The target was a plasmid stabilization protein from Actinomycetes: MSYSVLFRHNAERDAERAQDWYSLHAPEQVDRFTDDLAATITSIRQSPYAFRVLRRDARRAALRIFPYLVWYRIHDELQVIEVLAVVHQRQEHERLQSHLD

The starting binder was an antibody Fv, with its heavy and light chains each numbered sequentially: VH: EVQLQQSGAELVRPGASVKLSCTASGFTFTSRYLHWVKQRPEQGLEWIGRIYPSSGSTRYAPKFQDKATITADTSSNTAYLQLSSLTSEDTAVYYCTRNLSPWMNVMDYWGQGTTLTVSS VL: DIQMTQTTSSLSASLGDRVTISCRASQDVLFQLNWYQQKPDGTVKLLIYYATDLQSGVPSRFSGSGSGTDYSLTISNLEQEDIATYFCQQGLKRPLTFGGGTKVEIK

The predicted pose of the binder on its target:
Amino acid sequence: MSYSVLFRHNAERDAERAQDWYSLHAPEQVDRFTDDLAATITSIRQSPYAFRVLRRDARRAALRIFPYLVWYRIHDELQVIEVLAVVHQRQEHERLQSHLD
Amino acid sequence: EVQLQQSGAELVRPGASVKLSCTASGFTFTSRYLHWVKQRPEQGLEWIGRIYPSSGSTRYAPKFQDKATITADTSSNTAYLQLSSLTSEDTAVYYCTRNLSPWMNVMDYWGQGTTLTVSS
Amino acid sequence: DIQMTQTTSSLSASLGDRVTISCRASQDVLFQLNWYQQKPDGTVKLLIYYATDLQSGVPSRFSGSGSGTDYSLTISNLEQEDIATYFCQQGLKRPLTFGGGTKVEIK
């Protein structure tokens, strides 16, 4: 059985804001960003424990190409991966405080 | 409420071009991919392509690369599918649909469909 | 391109029956498998995404299962409103591709 993926509301907005930023500043990169994020979510779903715990029970996976990080939590009893945040690596500290609480 | 309102049925002659429209409401038009899907009777559904409206970035299935042009007008929240050099093979129902999330190739809302008939 | 096959093009069942619709992909789609319902009037709705996840507002009698190349949609208790054609779709790779559909009728 594979894990289901659930985006926390703020994490969904994080991803939308990133895509909107690329739409304004580097439109040719939007599809590449979306593909990179999708591949990262697929990797997390296939191997949820591949990334170590970094804060409490939250884990972090980096996108391959773009400077973004996906933070997530595993709920084994429900077989659910909860995506907590999608943040630019330069903004990690600020976003951690608001998203992990 | 999310709605995708498509333009009305079209009857056109072979060799012509047609432009179908899909007007969105109930969501932020610029934050979702819009897709076009073709359905012929007795045939399954065929994905034509998609557009990200704020950037205009498009992707097409190879089969439709030289047949279809997808555009969007963010001021009217409308996506368009233009089909060129029409033949009887283009007779179909055409759906516009939006993705559930940009990183998921999942189409959660569908327009009502537009019937295109190409007849001499 | 990833080929999607629904070998059963139509089936008849009685109200209350358990109905299972199969879908096979030509390669592993890593659970990126969605199910759509098309009513006779042409209305299309998402039922299941990521193989098993139920879309909001879809009755719990619908469920999805499978892995790798083999996936199924199950209607646990067929109702009159479930008369429709059901399509699977893979979302792993472009071009996105659909199965040929399975039409469900009441006998």

The site lay mostly on target helices, from E12 to Q46, with S4 and F7 on a neighboring strand. It offered acidic side chains such as D20, D31 and D35, hydrophobic ones such as F7, A15 and L37, and a polar patch at T42, R45 and Q46. All structures and binding changes here were computed and judged by a score, with nothing measured in the lab.

The first mutant was heavy W103E, in CDR-H3, where the tryptophan packed against target F7, E12, A15 and L37. It was predicted to impair binding. The glutamate could not be placed reliably, but a charged group is probably a poor substitute for a large ring on this mostly hydrophobic surface.

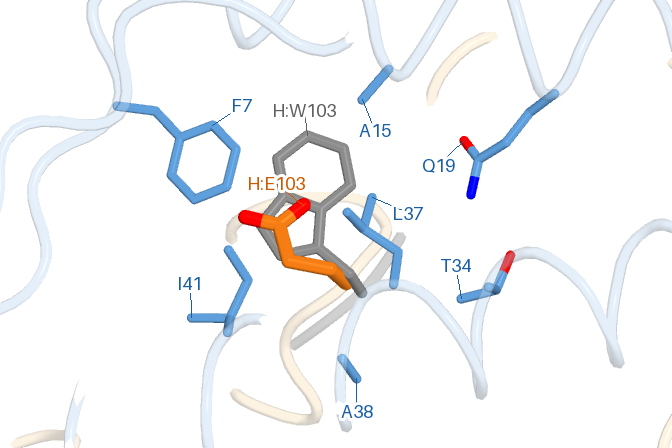
Heavy W103E near target F7, A15 and L37, with the old side chain in gray, the new one in orange and target residues in blue. These views use one predicted model apiece and draw its polar contacts as dashes; the text counts only contacts that most of the models share.

Heavy P102I + light L30N changed a CDR-H3 proline that lay against target Q19 and a CDR-L1 leucine that lay against target T42. The pair was far superior by the score and became the best design so far. Heavy I102 covered target A15, E16 and Q19, while light N30 hydrogen-bonded to target Q46. Heavy Y33 left target D31 and T34 to bond with Q19, and light D53 gained a salt bridge to target R45. Broader packing and a better polar match may both have helped; neither substitution was tested alone.

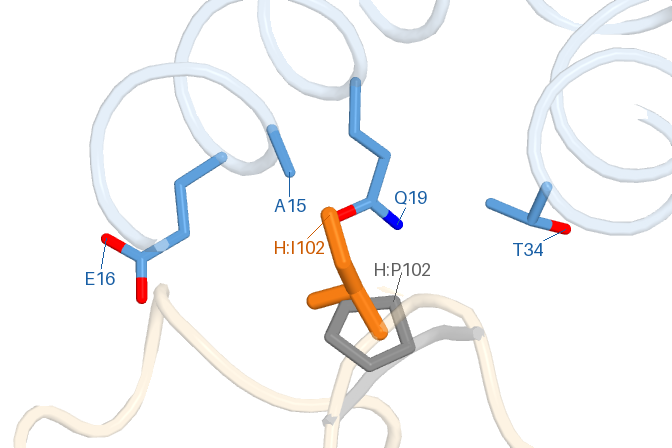
Heavy P102I with target A15, E16, Q19 and T34.

Heavy N105R replaced a CDR-H3 asparagine that had no consistent contact with the target. Predicted binding was greatly impaired, and the arginine's position was uncertain. Target D31 and D35 were nearby, but binder arginines already served them, so another may have crowded the area.

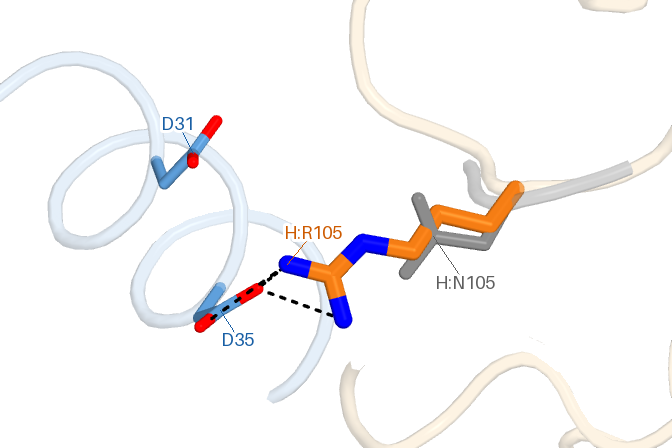
Heavy N105R with target D31 and D35.

Light R94, in CDR-L3, rested on target D31 and formed salt bridges to both D31 and D35. The mutant light R94Y was far inferior by the score. No dependable pose emerged, but the likely cost was the positive charge, which tyrosine cannot offer to the two aspartates.

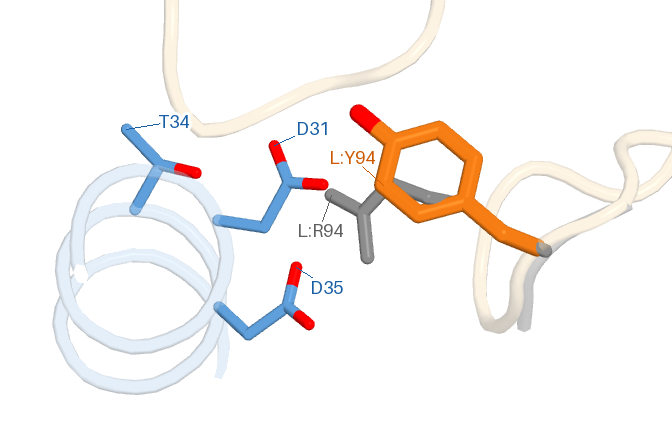
Light R94Y, overlaid on the earlier design's pose, with target D31, T34 and D35.

Heavy Y52N + light R94L altered that arginine together with a CDR-H2 tyrosine that packed on target Q19, D20 and S23 and hydrogen-bonded to D20. This was predicted to impair binding severely, and neither new residue could be located with confidence. Losing the ring, the charge or both could have been responsible.

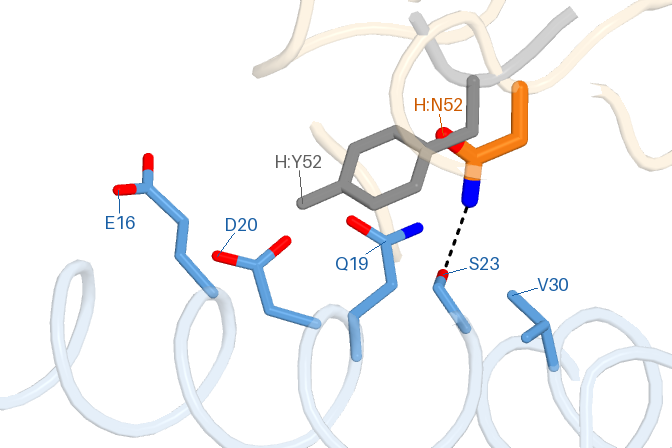
Heavy Y52N with target Q19, D20 and S23.

Heavy N105F put an aromatic ring in place of the asparagine that lacked a steady target partner. The mutant scored as inferior to the best design so far. The ring did pack on target D31 and T34, but light R94 stopped packing on D31, and the hydrogen bonds from heavy Y33 to target Q19 and light Q32 to target T42 disappeared. Heavy Y33 returned to target D31 and T34. As with arginine, extra bulk seemed to unsettle the neighbors.

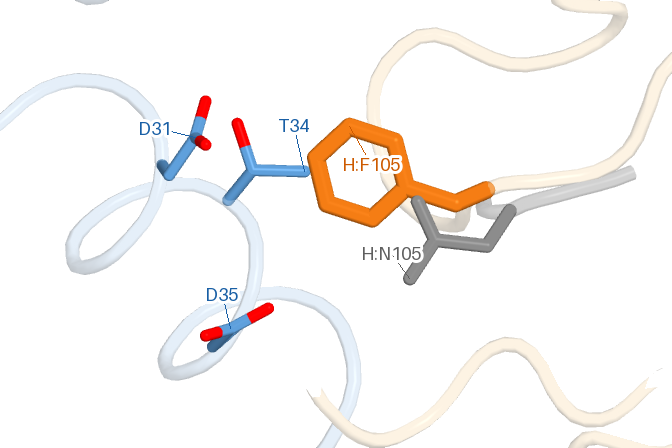
Heavy N105F with target D31, T34 and D35.

Light N30R exchanged the asparagine that hydrogen-bonded to target Q46 for a longer, charged residue. It was predicted to impair binding. The arginine only grazed target T42, and light Q32 lost its bond to that threonine. The short amide probably fitted this polar patch more closely.

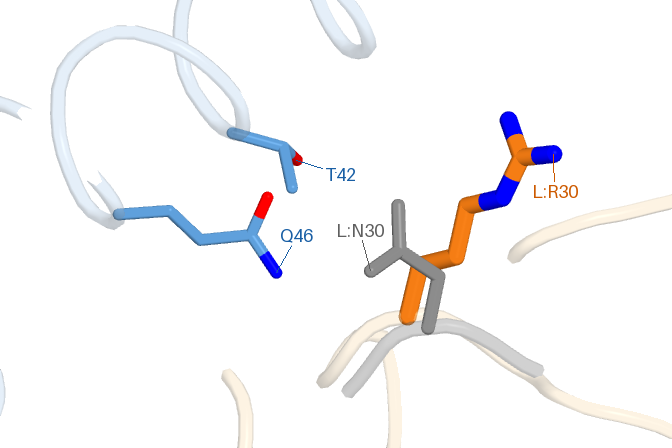
Light N30R with target T42 and Q46.

Heavy Y52S changed only the tyrosine that lay across target Q19, D20 and S23 and bonded to D20. By the score it was far inferior. Serine held no lasting contact with the target. Although it kept a hydroxyl, it presumably lacked the ring's reach and packing surface, as asparagine would have.

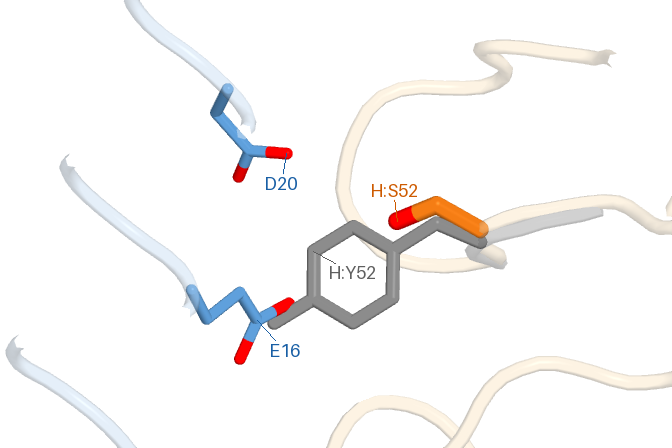
Heavy Y52S with target E16 and D20, the old binder overlaid on the new pose.

In CDR-L2, light Y50 packed against target T42 and R45. The substitution light Y50T was predicted to impair binding. Both the new threonine and light T52 hydrogen-bonded to target R45, yet these bonds apparently did not repay the lost ring. Hydrogen bonds at an exposed surface often add little because water competes for them.

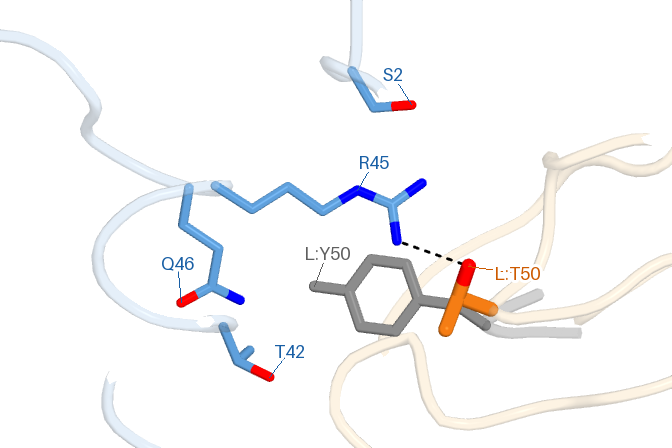
Light Y50T with target T42, R45 and Q46.

Heavy R50F replaced a CDR-H2 arginine that formed a salt bridge with target D31. A large impairment of binding was predicted. The phenylalanine had no trustworthy placement, but the result suggested that this aspartate needed a charged partner here, even with other arginines nearby.

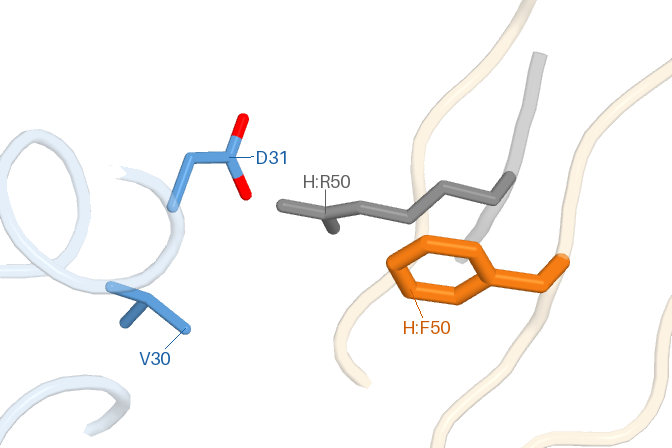
Heavy R50F with target V30 and D31.

Light F31Y added a hydroxyl to a CDR-L1 ring that only brushed target Q46. The score was essentially unchanged, and the substitution was not kept. Tyrosine packed on target M1 and Q46, but contact with a chain end, which is often mobile, may have been worth little.

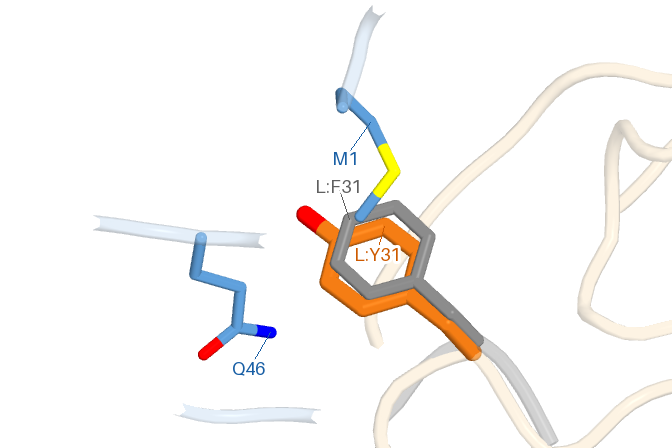
Light F31Y with target M1 and Q46.

Heavy I102F enlarged the side chain covering target A15, E16 and Q19. Predicted binding stayed about level, so isoleucine remained. Phenylalanine kept those contacts and reached target T34, while light Q32 lost its bond to target T42. The position appeared to accept either hydrophobic shape.

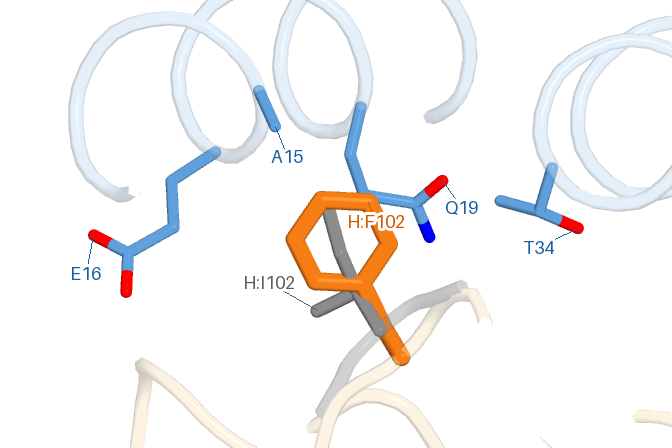
Heavy I102F with target A15, E16, Q19 and T34.

Heavy I102V + light R94S shortened both that isoleucine and the arginine bridging target D31 and D35. The mutant proved far inferior by the score, with no reliable pose for either residue. Every mutant lacking light R94 had fared very poorly, so the lost charge was a sufficient explanation and the effect of valine remained unknown.

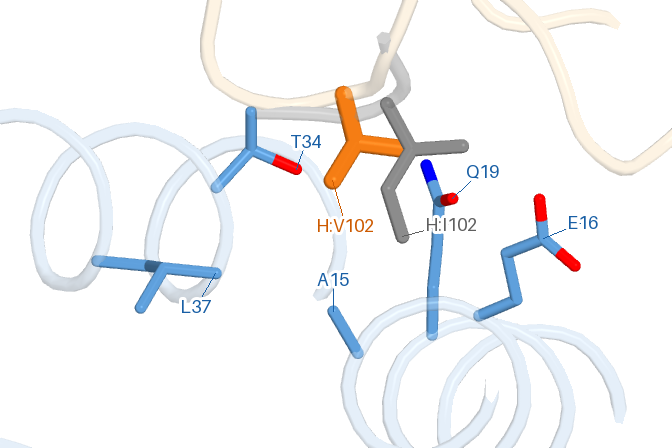
Heavy I102V with target A15, E16, Q19 and T34.

Heavy S57N changed a CDR-H2 serine that made only glancing contact with target P27. It was predicted to improve binding and became the best design so far. The asparagine touched P27 just as lightly, and the contact gained was elsewhere, between heavy W103 and target T34. The contacts did not clearly explain the improvement.

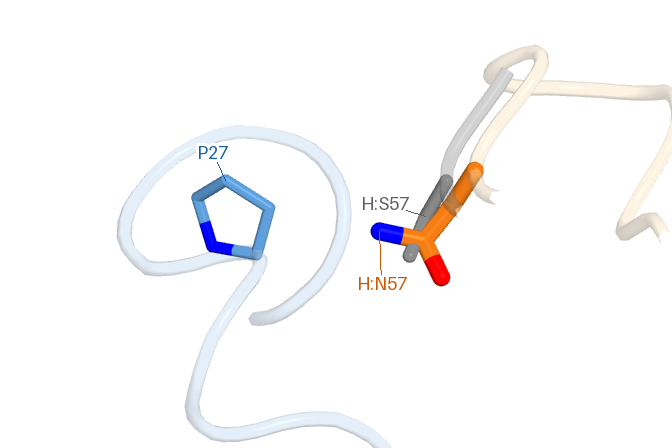
Heavy S57N with target P27.

Heavy W103N, made on this new background, replaced the tryptophan now lying against target F7, E12, A15, T34 and L37. It was predicted to impair binding greatly, and the asparagine's placement was unresolved. Since a neutral polar residue fared poorly as well as glutamate, the missing hydrophobic bulk was a likelier common cause than charge.

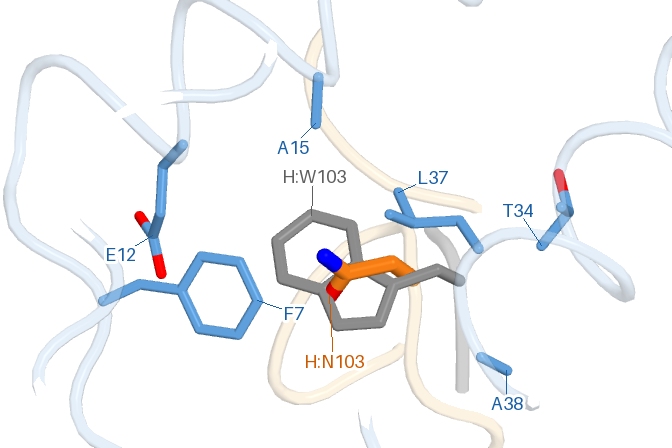
Heavy W103N with target F7, A15, T34 and L37.

Heavy Y33F removed the hydroxyl from a CDR-H1 tyrosine that hydrogen-bonded to target Q19. The mutant was superior by the score and took over as the best design so far. Phenylalanine packed on target Q19 and V30. Heavy S55 gained a hydrogen bond to target S23, and heavy N57 now bonded to the backbone of target P27 and packed on V30. Heavy Y52 lost a bond to target Q19, and heavy W103 left target T34. Removing the hydroxyl may have let the ring and the adjacent CDR-H2 settle more snugly.

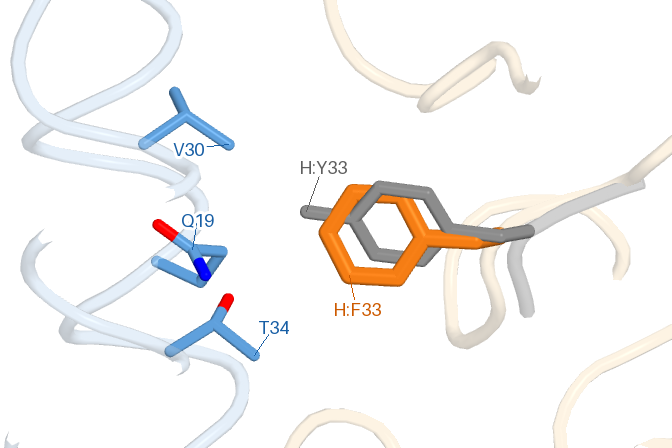
Heavy Y33F with target Q19, V30 and T34.

Heavy N105R was then tried on this design, in which the asparagine still had no stable target contact. Once more it was predicted to impair binding severely. This time the arginine formed a salt bridge with target D35, but light R94 lost its own bridge to that residue. Heavy S55 also lost its bond to target S23, and heavy N57 its packing on target V30. The new arginine seemed to displace an existing partner, consistent with the crowding suspected earlier.

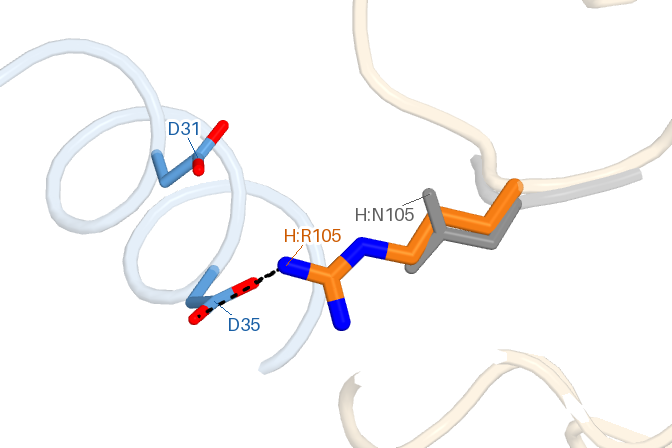
Heavy N105R with target D31 and D35.

The best design overall carried heavy Y33F + S57N + P102I and light L30N. It was far superior to the start by the score, and its interface was predicted with confidence: VH: EVQLQQSGAELVRPGASVKLSCTASGFTFTSRFLHWVKQRPEQGLEWIGRIYPSSGNTRYAPKFQDKATITADTSSNTAYLQLSSLTSEDTAVYYCTRNLSIWMNVMDYWGQGTTLTVSS VL: DIQMTQTTSSLSASLGDRVTISCRASQDVNFQLNWYQQKPDGTVKLLIYYATDLQSGVPSRFSGSGSGTDYSLTISNLEQEDIATYFCQQGLKRPLTFGGGTKVEIK

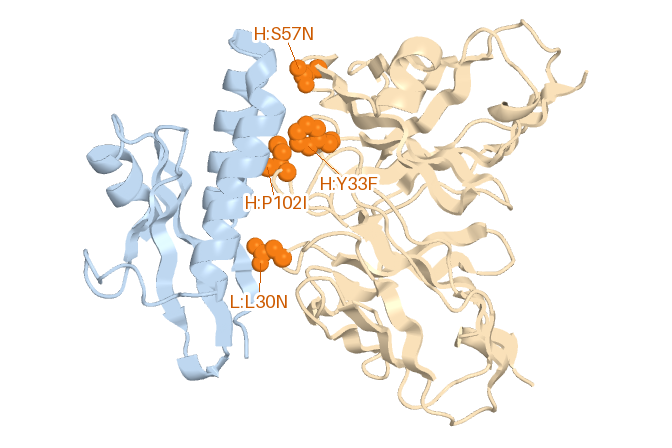
The final complex, with the target in pale blue, the binder in pale orange and the side chains that differ from the start as orange spheres.

For this target, the predictions favored large hydrophobic side chains alongside well-placed positive charges. Heavy W103 covered target F7, A15 and L37, and heavy Y52 spanned target Q19, D20 and S23. Arginines at heavy 50 and light 94 served target D31 and, for the latter, D35; heavy R59 also bridged to D31 but was never varied. At the polar patch, the favored residues were the ring of light Y50 over target T42 and R45 and the short amide of light N30 at target Q46.

Around these, the predictions preferred phenylalanine to tyrosine at heavy 33 and asparagine to serine at heavy 57, both ending up against target V30. They accepted isoleucine or phenylalanine at heavy 102, and phenylalanine or tyrosine at light 31. They disfavored trading the main aromatic rings for smaller polar residues, removing the charge at heavy 50 or light 94, putting arginine at light 30, and adding bulk at heavy 105, where new contacts came at the expense of existing ones.